Tuning a nanobody against a HigA family antidote protein

The target was a bacterial addiction module antidote protein of the HigA family: MKMYNPPHPGEIIKGLWLDPMDITVTEAADAMGISRKTLSKIINGKGRVTPQIAVRLSITLGSSPESWLGHQAAWDLWQLEHNRPRINATPLAVSY

The starting nanobody, numbered sequentially along its chain, was: EVQLVESGGGLVQAGGSLRLSCVASGISISNDFAAWYRQPPGNERDWVATIRDEFTLYADSVKGRFTVSRDNAKNTLYLQMNSLEPEDTATYYCWDITRFIWGQGTLVTVSS

The two are predicted to dock like this:
């Protein structure tokens, strides 16, 4: 099922964890064992939630790696659908 | 069987209010993410709001007018919609991020 303009995972991190709990980017990055720069990129929509980042988020903040990856996948698909280059792919012919 | 069932949609005049419900069955609505999306006629599903525990995040277009809440005892997610505008006309869906499931949707029509 297709989504339009889903929130970037960084928006979720900032809006549902950091801001309401008064946690700084530096504090969260330290707890995740990643650089502040890496986390800041994700929060600003410039970085990606990779599987390893999803695991670190689930440990540090909560939820599950699957939920974090789901947010990233929704964002990626929306970006591809609405900002995509030409996609040179065609359906396979079924001749069985 | 896991299901999400939205209800509470209907026809309302501009400026009016509605409260939508999403009842989960076969699962407990967790403290994990849940979301409301809406699909205007002829358009794609657009994000409305996401909730985790008592913390909420809203799309700019609905901020200050819509409120998400949850009743864990009733296994139900709510969307209170106030100051409705014709552009709020859509089929509204709840979505369980953890299990990647959608409800059937409930139609809201806002007349001018």
């Amino acid at each position: 099922m297709k989504m339009y303009n889903p929130p970037h995972p960084g928006e979720i991190i900032k809006g549902l964890w950091l801001d309401p709990m008064d946690i700084t980017v530096t504090e969260a990055a330290d707890a995740m064992g990643i650089s502040r720069k890496t986390l800041s990129k994700i929060i600003n929509g410039k970085g990606r939630v990779t599987p390893q980042i999803a695991v670190r988020l689930s440990i540090t903040l909560g939820s599950s790696p699957e939920s974090w990856l789901g947010h990233q996948a929704a964002w990626d698909l929306w970006q591809l659908e609405h900002n995509r280059p030409r996609i040179n792919a065609t359906p396979l012919a079924v001749s069985y | 069987e896991v299901q999400l069932v939205e209800s509470g949609g209907g026809l309302v005049q501009a400026g009016g209010s509605l409260r939508l419900s999403c009842v989960a069955s076969g699962i407990s609505i967790s403290n994990d993410f849940a979301a409301w999306y809406r699909q205007p006629p002829g358009n794609e599903r657009d994000w409305v709001a996401t909730i985790r525990d008592e913390f909420t995040l809203y799309a700019d277009s609905v901020k200050g007018r819509f409120t998400v809440s949850r009743d864990n005892a009733k296994n139900t997610l709510y969307l209170q919609m106030n100051s409705l505008e014709p552009e709020d006309t859509a089929t509204y869906y709840c979505w369980d991020i953890t299990r990647f499931i959608w409800g059937q949707g409930t139609l809201v029509t806002v007349s001018s």

Every structure and outcome here was computed, so each verdict reflects a prediction and not a laboratory measurement.

The first design carried F33L in CDR1, and its predicted affinity was higher than that of the start. The phenylalanine had touched the target's I12, L16, W17, S63, S67, W68 and H71, whereas leucine settled mainly against I12 and W17. The binder's T50 and R52 also came to rest on target L16, although its D32 lost a hydrogen bond to target S67. Leucine may have fitted this partly hydrophobic site better, letting CDR2 sit closer. This became the running best.

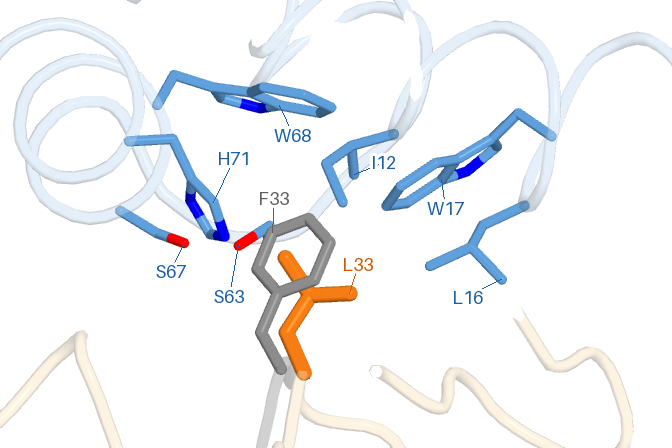
F33L near target I12, L16, W17 and H71, with the old side chain in gray, the new one in orange and target residues in blue. These views use one predicted model apiece and draw its polar contacts as dashes; only those that persist from model to model count as bonds in the text.

Next came I97T in CDR3, which left predicted affinity about the same. Isoleucine had lain against the target's S67, G70 and H71, and threonine kept only H71. The other contacts apparently counted for little, and the running best stood.

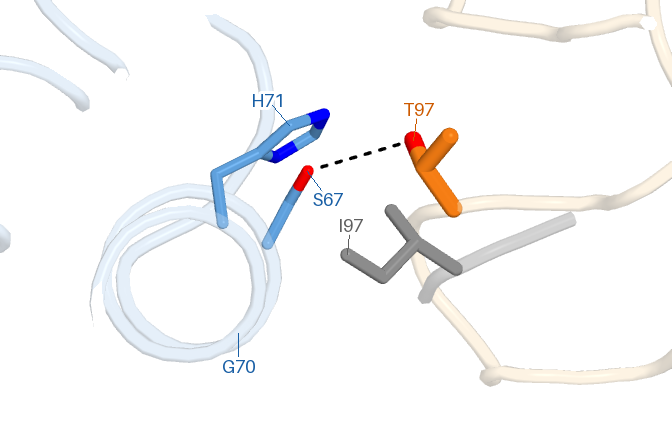
I97T beside target S67, G70 and H71.

The combination L33V+R52F+F55V scored far below the running best. Before, L33 had touched the target's I12 and W17, R52 had hydrogen-bonded to the backbone of target L16, and F55 had covered target L16, P20 and M21. Afterward, the nanobody could not be placed reliably. Two shortened hydrophobic side chains and a lost hydrogen bond donor were all plausible causes, but could not be separated.

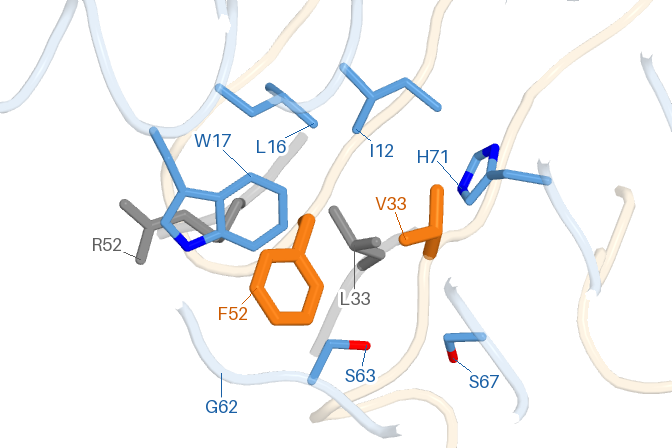
R52F and L33V with target I12, L16, W17 and S63.

With F55Y+I97T+T98D, predicted affinity increased. In CDR2, Y55 stayed on the target's L16 and P20 but let go of M21. In CDR3, T97 now hydrogen-bonded to target S67 while touching H71. Position 98, which had only grazed the target, made hydrogen bonds to its S63 and S67 as an aspartate. Serine hydroxyls are natural partners for such polar groups, so this network may explain the gain, though no single mutation could claim it. All three were carried forward.

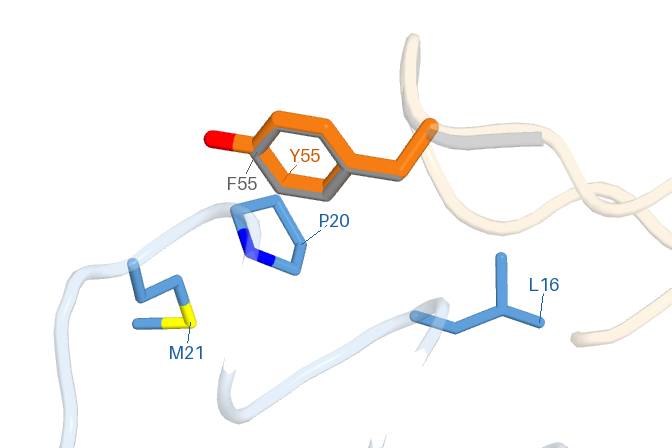
F55Y next to target L16, P20 and M21.

D53E, in CDR2, made no real difference to predicted affinity. Neither acid held a lasting contact with the target, so the extra length presumably had nothing to reach. The mutation was not kept.

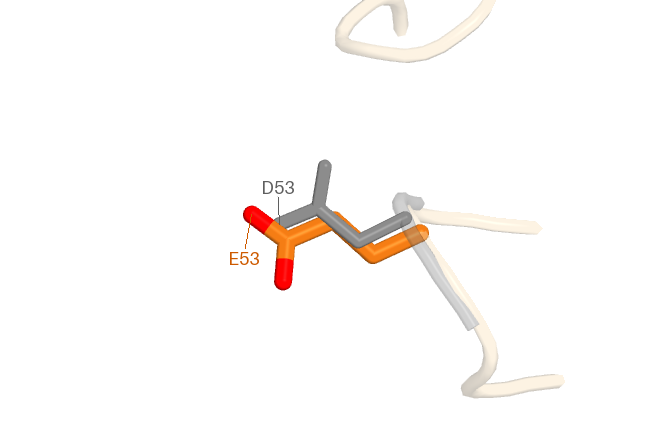
D53E, with no target residue close enough to be drawn.

R52V was predicted to destabilize the complex. Valine still touched the target's L16 and W17, but it could not reproduce arginine's hydrogen bond to the L16 backbone. The binder's D98 also traded its bond with target S67 for one with the S64 backbone. Hydrophobic contact alone seemed insufficient at position 52, and arginine stayed.

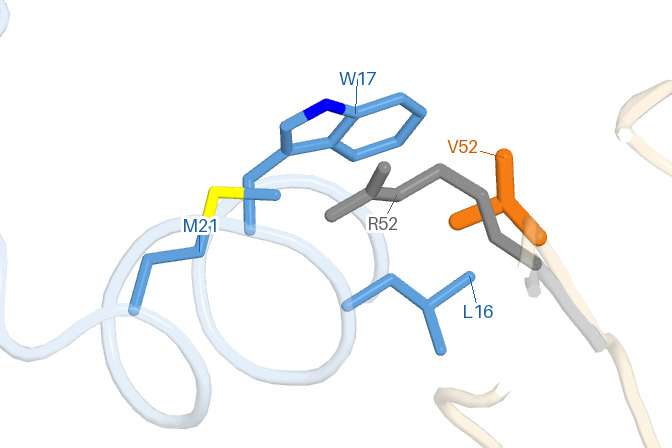
R52V near target L16, W17 and M21.

For D98Y, predicted affinity was lower than for the running best. The aspartate's hydrogen bonds to the target's S63 and S67 disappeared, and tyrosine merely leaned on S64. This suggested that the serine-rich patch preferred a compact hydrogen bond acceptor to a large ring. Aspartate was retained.

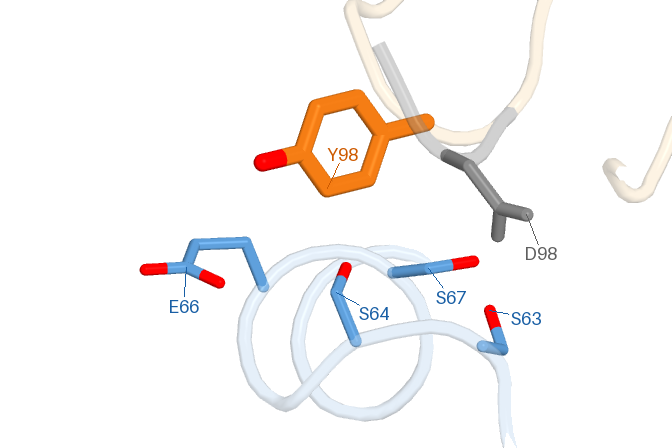
D98Y among target S63, S64, E66 and S67.

F100N, in CDR3, was predicted to boost binding. Phenylalanine had rested against the target's E66, while asparagine made no persistent contact. A hydrophobic ring may have been a poor neighbor for a carboxylate that prefers water, but no new interaction accounted for the gain. The design took over as the running best.

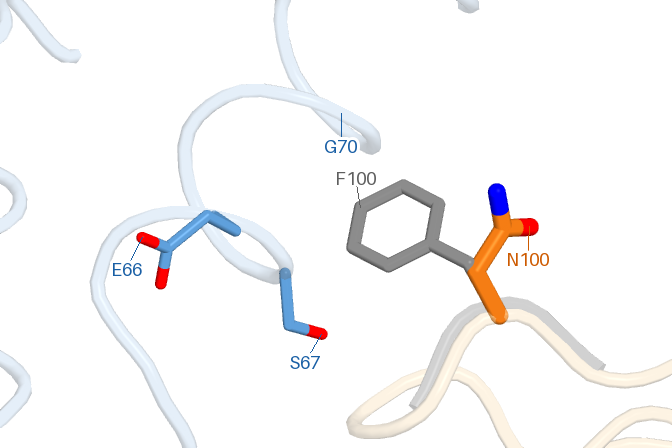
F100N near target E66, S67 and G70.

Predicted affinity decreased sharply with L33I+R52Y+T97R. L33 had been in light contact around the target's I12 and W17, R52 had bonded to the target's L16 backbone, and T97 to its S67. With the mutations, the prediction gave no trustworthy binding arrangement. Replacing two hydrogen-bonding residues while moving the branch point of a third side chain may have been too disruptive, and all three were dropped.

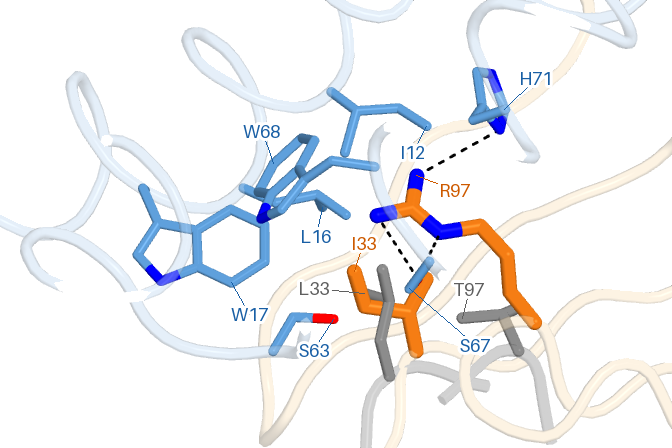
T97R and L33I with target I12, W17, S67 and H71.

I51W+T56I+T97F was predicted to diminish binding greatly. The two CDR2 positions only brushed the target's L16, before and after. F97 still met target H71 but had no hydroxyl for S67, and the binder's L57 lost contact with target I12. The missing bond or the added bulk could have been responsible. The running best was unchanged.

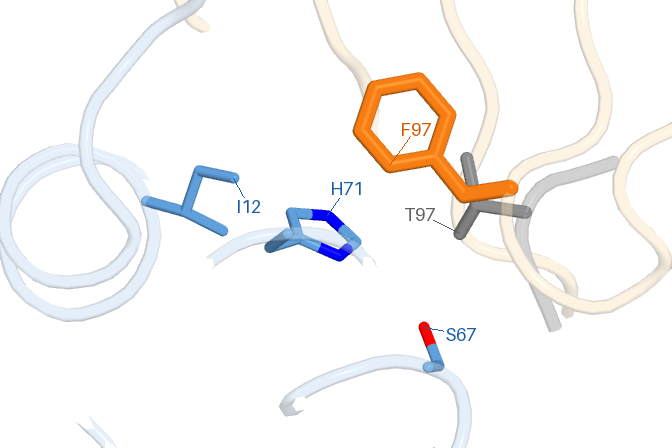
T97F beside target I12, S67 and H71.

A34L, in CDR1, scored above the running best. Neither alanine nor leucine touched the target consistently, so the effect was probably indirect. The binder's L33 gained contact with target S63, and its D98 gained hydrogen bonds to the side chain and backbone of target S64, while its Y55 slipped off target L16. The larger side chain may have adjusted how the loops sat. L34 was carried forward.

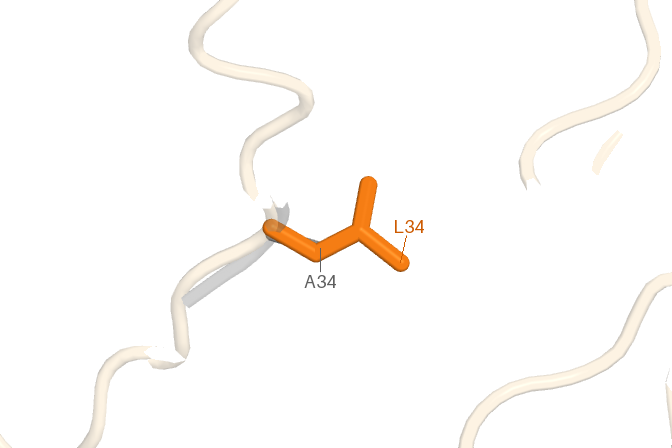
A34L, with no target residue near enough to be shown.

With Y55L, predicted affinity held roughly level. Tyrosine had touched the target's P20, and leucine reached both P20 and L16, while the binder's L33 lost target I12. An aromatic ring did not seem essential here, but tyrosine remained.

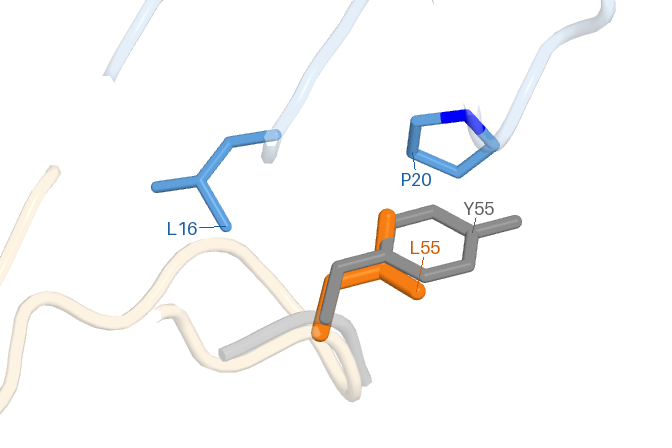
Y55L beside target L16 and P20.

L33F+T50D+Y55M was predicted to destabilize the complex severely. F33 touched the target's I12, L16, S63 and H71 but no longer W17, and M55 lay on its L16 and P20. T50 had rested on target L16, whereas D50 hardly engaged it and brought a charge near hydrophobic residues, which is usually costly. The binder's framework also lost a backbone hydrogen bond from W47 to target Y4. Phenylalanine at 33 had already scored below leucine, but the blame could not be apportioned, and nothing was kept.

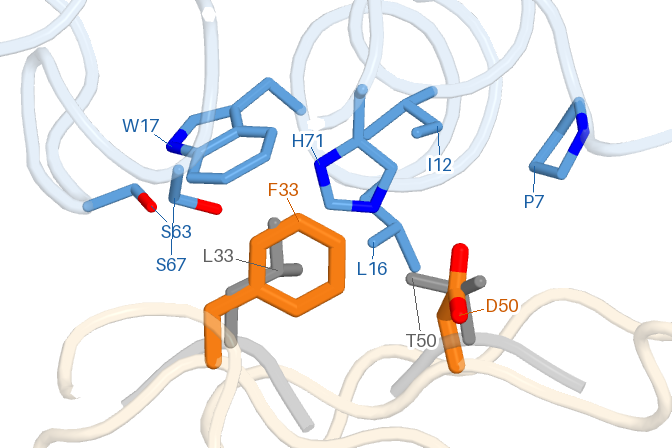
L33F and T50D with target P7, I12, L16 and W17.

L57F, in CDR2, lowered predicted affinity. The ring kept leucine's contacts with the target's E11, I12 and L16 and added G15, and the binder's Y55 gained target L16 and M21. However, binder L33 lost target I12, and binder D46 lost target Y4. The bulkier residue may have shifted the nanobody, gaining local contact at a cost elsewhere. Leucine stayed.

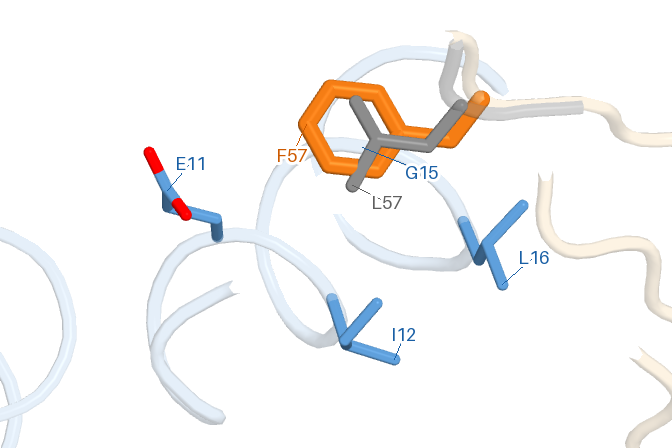
L57F against target E11, I12, G15 and L16.

Y55H scored on a par with the running best. Histidine sat against the target's P20 just as tyrosine had, again suggesting a tolerant position. It was not adopted.

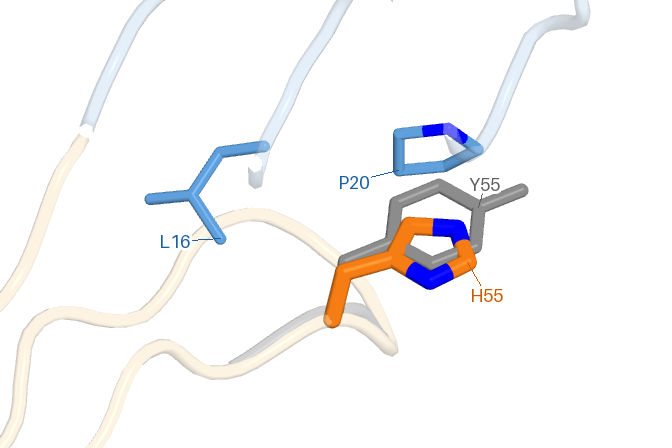
Y55H near target L16 and P20.

Predicted affinity was also essentially unchanged by I51E. Both side chains only skimmed the target's L16, so the new charge probably lay outside the close-fitting part of the interface. Isoleucine was retained.

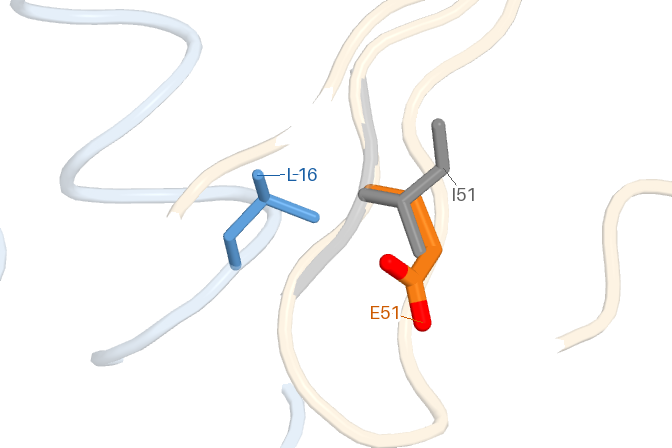
I51E near target L16.

For L33D+T56N+D98N, predicted affinity was far lower. D33 gave up leucine's contacts with the target's I12 and W17, as might be expected of a charge at a hydrophobic site. N98 failed to keep aspartate's hydrogen bonds to target S63 and S64, and binder T97 lost its bond to target S67. Position 56 remained peripheral. Both hydrophobic and polar contacts had gone together, so neither loss could be singled out, and the design was set aside.

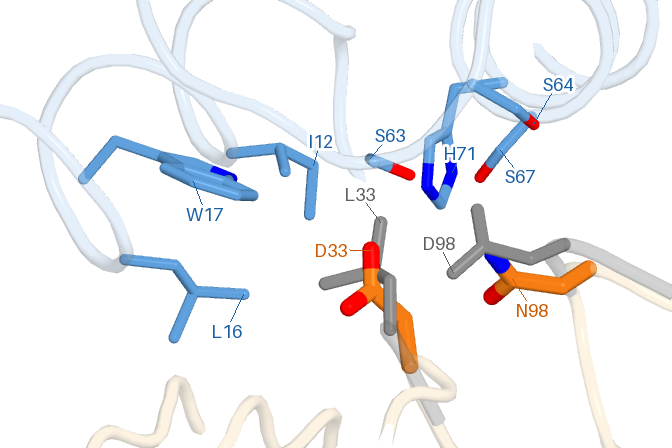
L33D and D98N with target I12, W17, S63 and S64.

W95Y, in CDR3, was predicted to diminish binding. Tryptophan had pressed against the target's M3, and tyrosine made no steady contact. The binder's L33 also lost target I12 and S63, and its D98 lost a bond to target S64. The broad indole ring probably helped to hold the methionine and seat the nanobody, so tryptophan was kept.

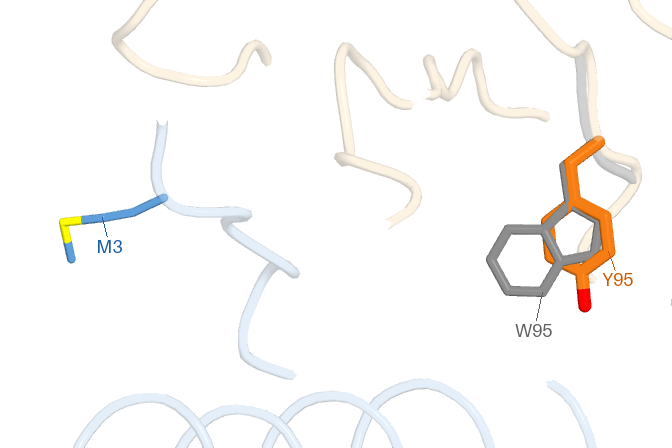
W95Y beside target M3.

The best design overall carried F33L+A34L+F55Y+I97T+T98D+F100N. It scored far above the start, and its interface was predicted with confidence.

Its sequence was: EVQLVESGGGLVQAGGSLRLSCVASGISISNDLLAWYRQPPGNERDWVATIRDEYTLYADSVKGRFTVSRDNAKNTLYLQMNSLEPEDTATYYCWDTDRNIWGQGTLVTVSS

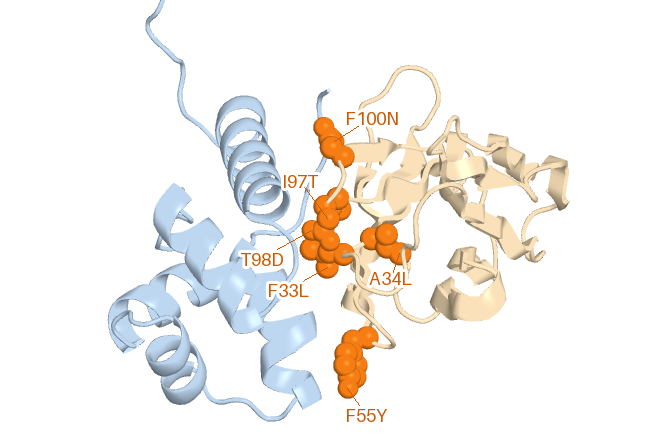
The whole final complex, with the target in pale blue, the binder in pale orange and the side chains that differ from the start as orange spheres.

So what did the predictions favor against this target? On its hydrophobic patch of I12, L16 and W17, they favored leucine over phenylalanine at binder positions 33 and 57, along with T50 and an R52 able to donate a hydrogen bond to the target's L16 backbone. At the target's S63, S64 and S67, they favored small hydrogen-bonding side chains, supplied by binder D98 and T97, with the clearer evidence for the aspartate.

The target's N-terminal stretch was held by binder W95, Y37 and W102 around its M3, and by backbone hydrogen bonds from binder R45 and W47. Of these, only W95 was varied, and tryptophan was preferred to tyrosine. Binder L34 and N100 raised predicted affinity without steady contacts of their own, while positions 51, 53 and 55 tolerated the single mutations tried.

The predictions argued against aromatic rings at binder positions 33, 57, 98 and 100, and against removing the hydrogen bonds of R52 or D98. They also warned, less firmly because the mutations came in combination, against acidic residues at binder positions 33 and 50, facing the target's hydrophobic patch.